A methionine one residue from the C terminus is the most distinctive feature of this site on a SUKH-4 family immunity protein from Streptomyces. It sits in a loop just beyond a strongly acidic helix, and the starting design, a 63-residue minibinder, packs against it. All structures and binding outcomes here come from computational prediction, and none has been measured.

Target sequence: MNYPVTMQDLIRLYGIDNIVLFPQAPDVTQGTTASYLASVGLPHDRVFTSRTNPEGKRVPFEVGPRRDLTGDTYPPESRNWHVLGYLPAALVAIDPSSGKIYAFPEGDSEYQLLHRDVQSLVFCLAEFNKVDKIYRAAYPDTPDVEALVEEFRETISAVDATPFENAESEWNRILDEILDEMW

Starting design: MRFESKAARDAAQRDVRELKARLEAEGQPVIDEVQRRIDTTSNPTMREIYEKIKERWEAEQRR

Folding the sequences together gives this model.
Amino acid sequence: MNYPVTMQDLIRLYGIDNIVLFPQAPDVTQGTTASYLASVGLPHDRVFTSRTNPEGKRVPFEVGPRRDLTGDTYPPESRNWHVLGYLPAALVAIDPSSGKIYAFPEGDSEYQLLHRDVQSLVFCLAEFNKVDKIYRAAYPDTPDVEALVEEFRETISAVDATPFENAESEWNRILDEILDEMW
Amino acid sequence: MRFESKAARDAAQRDVRELKARLEAEGQPVIDEVQRRIDTTSNPTMREIYEKIKERWEAEQRR
Repeated sequence: MNYPVTMQDLIRLYGIDNIVLFPQAPDVTQGTTASYLASVGLPHDRVFTSRTNPEGKRVPFEVGPRRDLTGDTYPPESRNWHVLGYLPAALVAIDPSSGKIYAFPEGDSEYQLLHRDVQSLVFCLAEFNKVDKIYRAAYPDTPDVEALVEEFRETISAVDATPFENAESEWNRILDEILDEMW
Repeated sequence: MRFESKAARDAAQRDVRELKARLEAEGQPVIDEVQRRIDTTSNPTMREIYEKIKERWEAEQRR
């Protein structure tokens, strides 16, 4: 798979201590996805909290068992999806058989397709990291948020338009917060 | 976690849009209300949002 983001790119953007590798998941049947998670990994920053166990407690990595612990319902087909981490207001999971990335908005038992694959998720996170740095460096001034948001949407959509197809997706909601100067 | 639910995020967004519209129309009385919200809210996400609204408005006034 020839996505624009390498592990070296992630190390440069995030630092090696903020890259989470996923050893081969036993249920992942799409080899490119399994290889990507094992050798490139997912970044961790203020926007995306990779699956971690910060208190040392074990938490199920599959959606079903995890939701069983909290008493939340979930669509039956999502039971064995693997939790990858969290965007500000959504749990992010992968269907291991298809490689597709889904979001469960906070407070919602239903899911939305968020990214075509894990490479799209990582690319989007890396590009947003750059946008977030520009936004924060301008504080207390406001940069041209309309230009930042439009350029970000265009850059990501050239690779994968899925993140923006649902108006209520977490990516669209994050961008709305930027446009409203809530970010 | 930034918001506990879709409803909480939607409510925050509507509140911010209303506050900013009032701020543009009325100025200082709205900032006094924003400060009261900073002082009284138990929600750290909303406190941060209100603090940023106030600071950005003040920076804009100094220009």

That methionine, target M182, meets Q13 and V16 from the binder's first helix and I49 from its third. Binder R9, R17 and K20 pair with nearby acidic side chains, the third helix lies against target Y135, Y139 and P140, and the N-terminal loop reaches target P88 and E106. Each candidate is built on the best design so far, the current lead, and compared with it.

Substituting R to T at position 9 appears, in the prediction, to compromise binding severely. In the first helix, R9 forms salt bridges with target E170 and E177 and packs against R173 despite their shared charge. Threonine is too short and uncharged to span those acids, which plausibly explains why the candidate has no reliable pose. R9 stays.

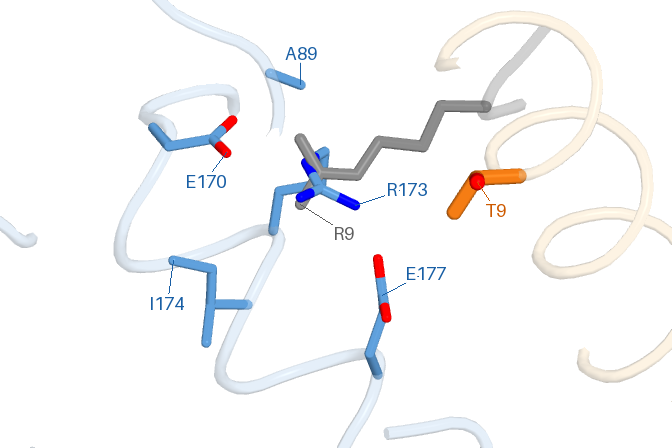
R to T at position 9 beside target E170, R173 and E177, with the old side chain gray, the new one orange and target residues blue. Throughout, dashed lines are the polar contacts of just the one model drawn; the description keeps to bonds found in a majority of the models.

With the current lead as the baseline, R to H at position 56 sharply lowers predicted affinity. From the third helix, R56 hydrogen-bonds to target Y135 and the backbone of E181 and W183, while packing against Y135, Y139 and P140. Histidine only grazes target T142 and E181, and binder R2 also loses its hold on P88. The ring probably lacks the reach to tie the tyrosines to the target's tail, and R56 is kept.

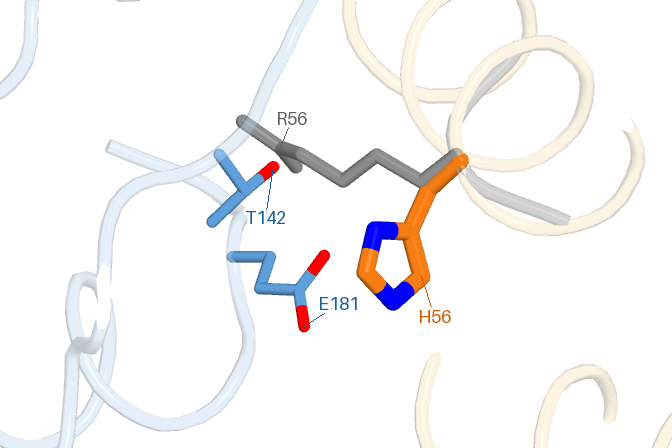
R to H at position 56 near target T142 and E181, with the old binder laid onto the new pose.

The predicted affinity of the candidate with E to K at position 60 comes out ahead. The third-helix glutamate has no steady target contact, and the lysine merely brushes target E181, while binder R2 and R56 give up some contacts. The gain may be electrostatic, since a positive charge replaces a negative one near an acidic surface. This candidate becomes the current lead.

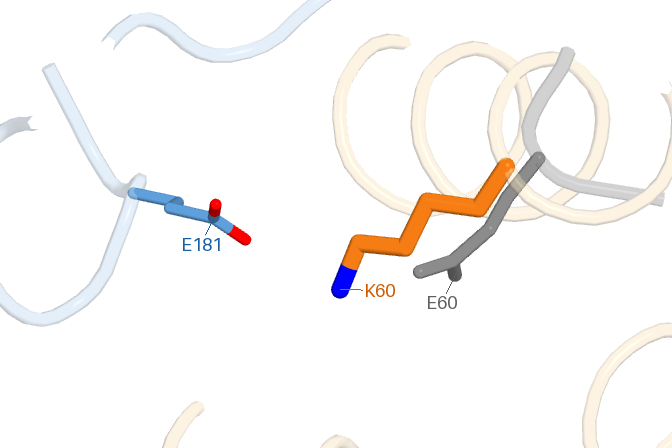
E to K at position 60, with target E181.

Under Q to E at position 13, modelled affinity moves steeply downward. Q13 hydrogen-bonds to target D180 and packs on M182. Glutamate keeps the packing and trades the hydrogen bond for a salt bridge with target R173, but sits close to the like charges of D176 and E177. Binder R2 also slips off P88. In this sequence the new bridge seems not to cover those costs, and the candidate is dropped.

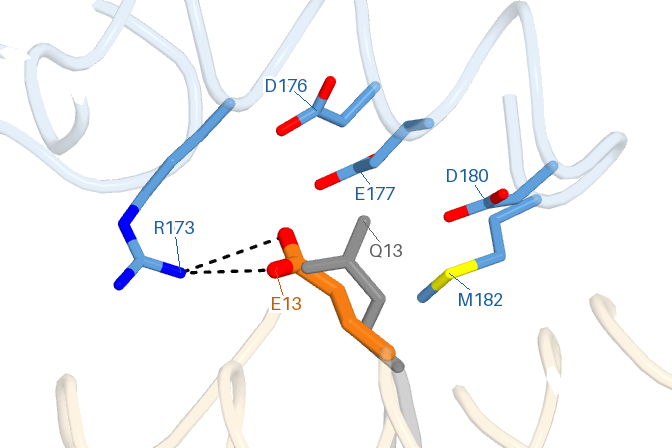
Q to E at position 13 among target R173, D176, E177, D180 and M182.

Changing F to I at position 3 is predicted to render the binder far less potent. F3, in the N-terminal loop, makes only glancing contact with target E106, E177 and M182, and isoleucine retains just the touch on E106. Binder M1 meanwhile loses its packing on target Y86, A89 and A90, suggesting that the ring helps position the loop. The current lead stands.

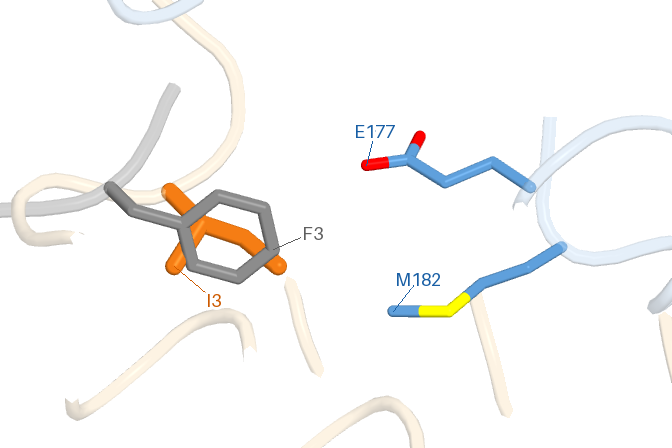
F to I at position 3, with target E177 and M182.

The candidate combining R to P at position 9 with R to Q at position 56 is expected to grip the target much less tightly. The pose changes. Proline, a poor fit within a helix, forms neither of R9's salt bridges and only skims target E106. Glutamine packs on target M182 and hydrogen-bonds to the W183 backbone but leaves the tyrosines. The loss cannot be divided between the substitutions, and neither is kept.

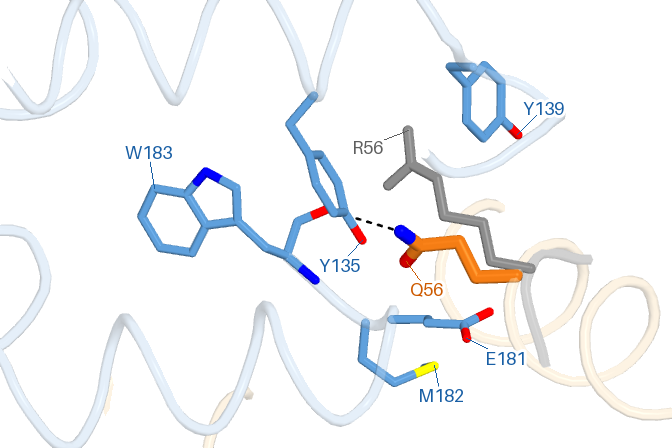
R to Q at position 56 with target Y135, Y139, E181, M182 and W183, the old binder laid onto the new pose.

In the model, F to L at position 3 appears to compromise binding heavily. Like isoleucine, leucine just touches target E106. Binder M1 again leaves Y86, A89 and A90, this time settling against target E177 and M182. Hydrophobicity alone seems insufficient here, and the size or flat shape of phenylalanine may be what matters. F3 remains.

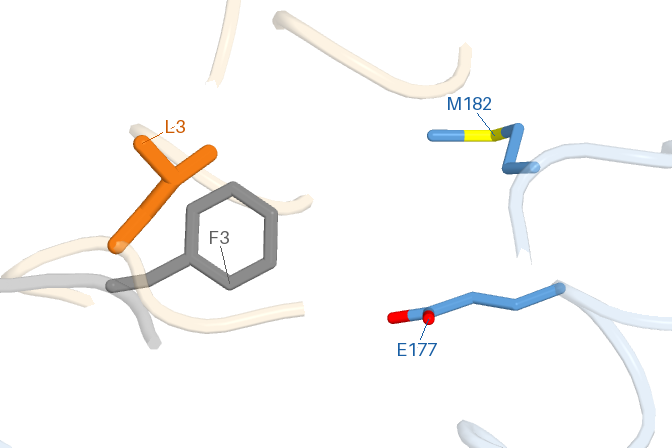
F to L at position 3, with target E177 and M182.

Against the current lead, R to K at position 2 together with E to M at position 51 keeps predicted affinity near baseline. R2 packs on target P88, hydrogen-bonds to the P88 and M182 backbones and forms a salt bridge with E177, whereas lysine only brushes P88. Third-helix position 51 grazes target Y139 with either residue. Binder M1 moves from Y86, A89 and A90 to target E177, M182 and W183, perhaps compensating, so its displacement alone cannot explain the position 3 results. The lead is unchanged.

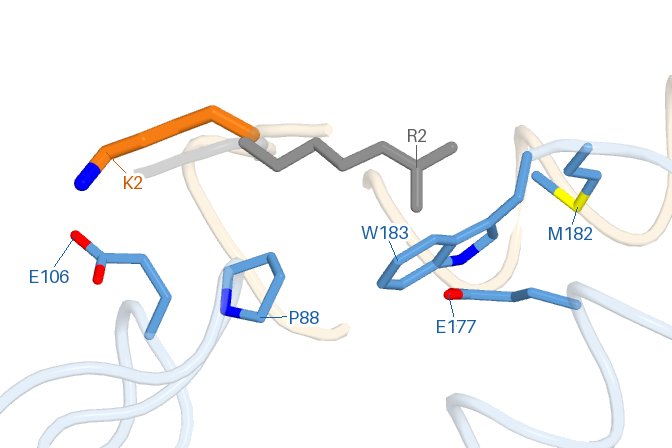
R to K at position 2, with target P88, E106, E177, M182 and W183.

With M to K at position 1 and R to F at position 2, computed affinity comes out about even. K1 gives up methionine's packing on target Y86, A89 and A90 but adds a salt bridge with E106. F2 still packs on target P88, without arginine's polar contacts. Elsewhere, binder K52 and R56 pick up target W183, while R56 loses its packing on Y135. These exchanges seem to balance, and neither substitution is carried forward.

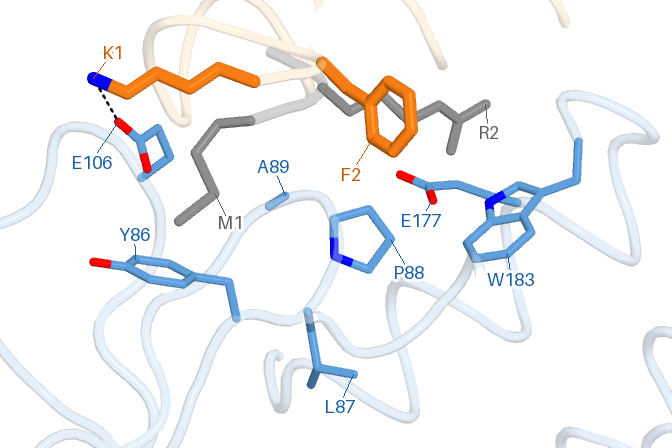
M to K at position 1 and R to F at position 2, with target Y86, P88, A89, E106, E177 and W183.

Under G to N at position 27, predicted affinity moves far downward. G27 lies in a binder loop with no steady target contact, yet the candidate cannot be placed on the target with confidence. The contacts offer no explanation, though glycine may permit a turn that the fold needs. It stays.

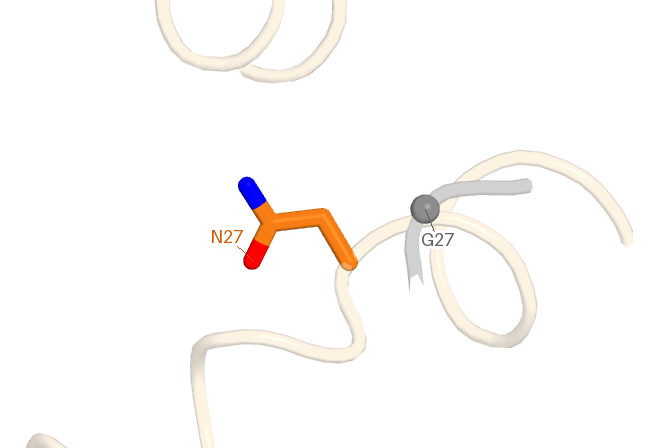
G to N at position 27, with the candidate laid onto the earlier design's pose and no target residue close enough to draw.

On its own, R to K at position 2 leaves the binder neither clearly more nor less potent in the prediction. Lysine loses arginine's hydrogen bonds and salt bridge, making only light contact with target P88 and E106, while binder M1, K52 and R56 gain contacts with target W183. For all its interactions, R2 appears replaceable, although the current lead retains it.

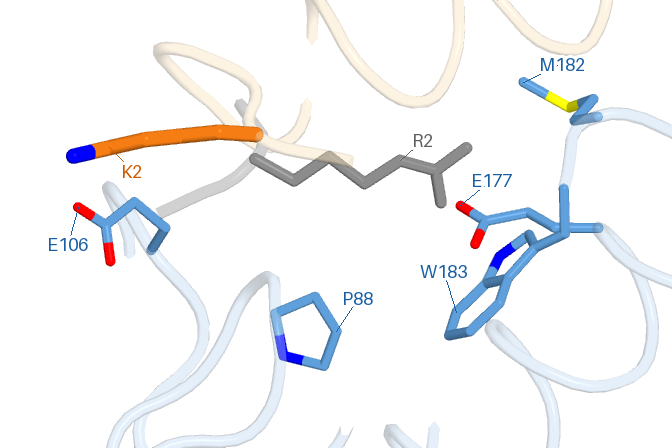
R to K at position 2 near target P88, E106, E177, M182 and W183.

The candidate pairing A to Q at position 8 with Q to E at position 13 is predicted to grip the target more tightly. Position 8, in the first helix, has no steady target contact before or after. E13 again exchanges the D180 hydrogen bond for a salt bridge with target R173 and packs on M182, still near D176 but now clear of E177. Binder R2 gains packing on target E177 and W183, and K6 on E168. Since E13 alone fared badly on the same lead, its value seems to depend on Q8, for reasons the contacts do not reveal. Q8 is untested alone, and the pair goes forward as the current lead.

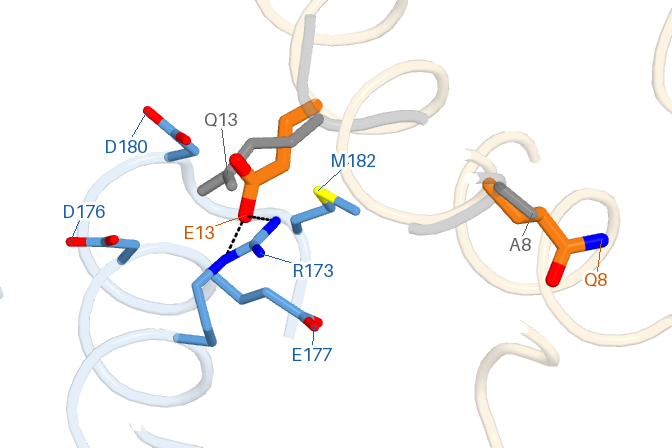
Q to E at position 13 and A to Q at position 8, with target R173, D176, E177, D180 and M182.

By the calculation, E to Q at position 4 appears to be neutral for binding. Either side chain in this loop position only skims target E106 and G107, probably too loosely for the charge to matter. E4 is retained.

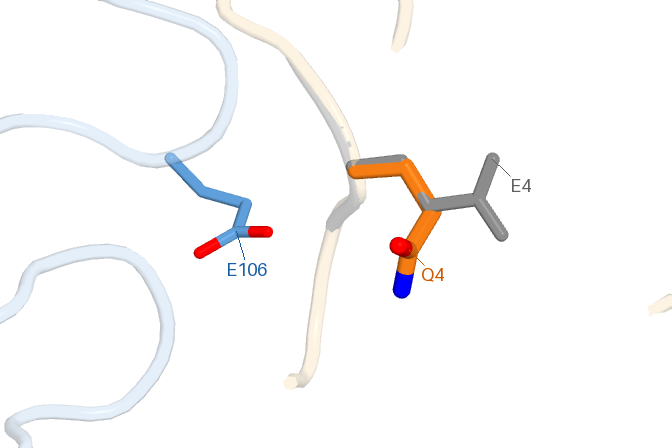
E to Q at position 4, with target E106.

Relative to the current lead, F to L at position 3 with E to L at position 13 greatly lowers predicted affinity. In the lead, both residues pack on target M182, and E13 pairs with R173, which leucine cannot do. No dependable pose emerges. L3 was already damaging by itself, so the share due to L13 is unknown. Both are set aside.

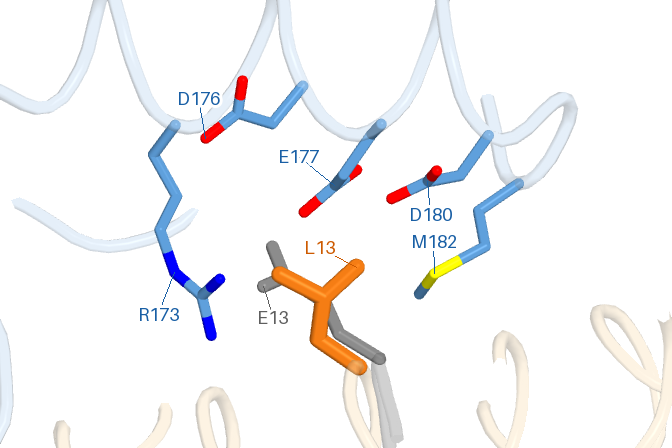
E to L at position 13, with target R173, D176, E177, D180 and M182.

The modelled affinity of the candidate with R to H at position 9 comes out far behind. Histidine hydrogen-bonds to and packs against target R173 and E177, but the salt bridges to E170 and E177 disappear, as does binder E13's bridge to R173. Together with threonine, this suggests that the position needs length and positive charge. R9 stays.

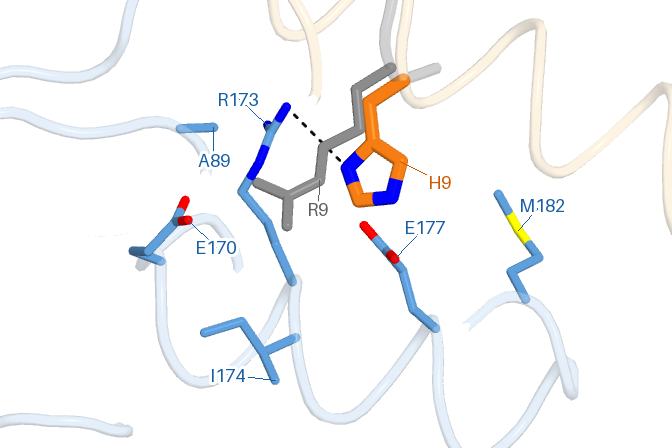
R to H at position 9 among target E170, R173, E177 and M182.

The best design overall carries A to Q at position 8, Q to E at position 13 and E to K at position 60. Its predicted binding is far better than the starting design's, and its interface is modelled with confidence.

Final design: MRFESKAQRDAAERDVRELKARLEAEGQPVIDEVQRRIDTTSNPTMREIYEKIKERWEAKQRR

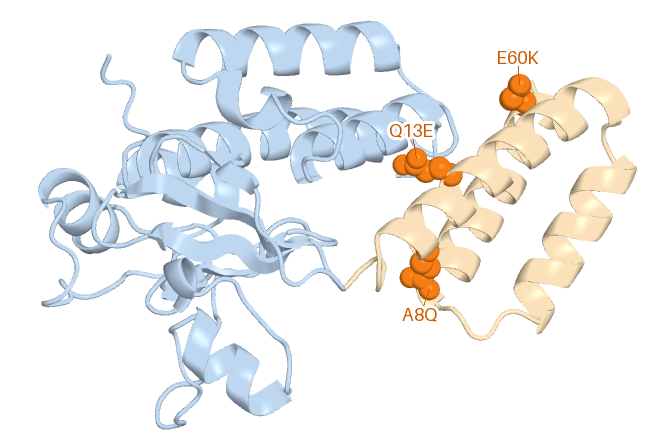
The final complex, with the target pale blue, the binder pale orange and side chains that differ from the start as orange spheres.

For this target, the predictions favor arginine at binder position 9, spanning target E170 and E177, and at position 56, linking Y135 and Y139 to the C-terminal backbone. They favor phenylalanine at position 3, which joins binder E13, V16 and I49 around target M182. Positive charge suits the acidic surface: lysine is preferred to glutamate at position 60, and the untested R17 and K20 pair with target D180 and E181. Glutamate at position 13, facing target R173, is favored only alongside Q8. Binder positions 1, 2, 4 and 51 tolerate the substitutions tried. The predictions argue against shortening either key arginine, putting an aliphatic residue at position 3, or assuming that G27 is free to change because it lies away from the target.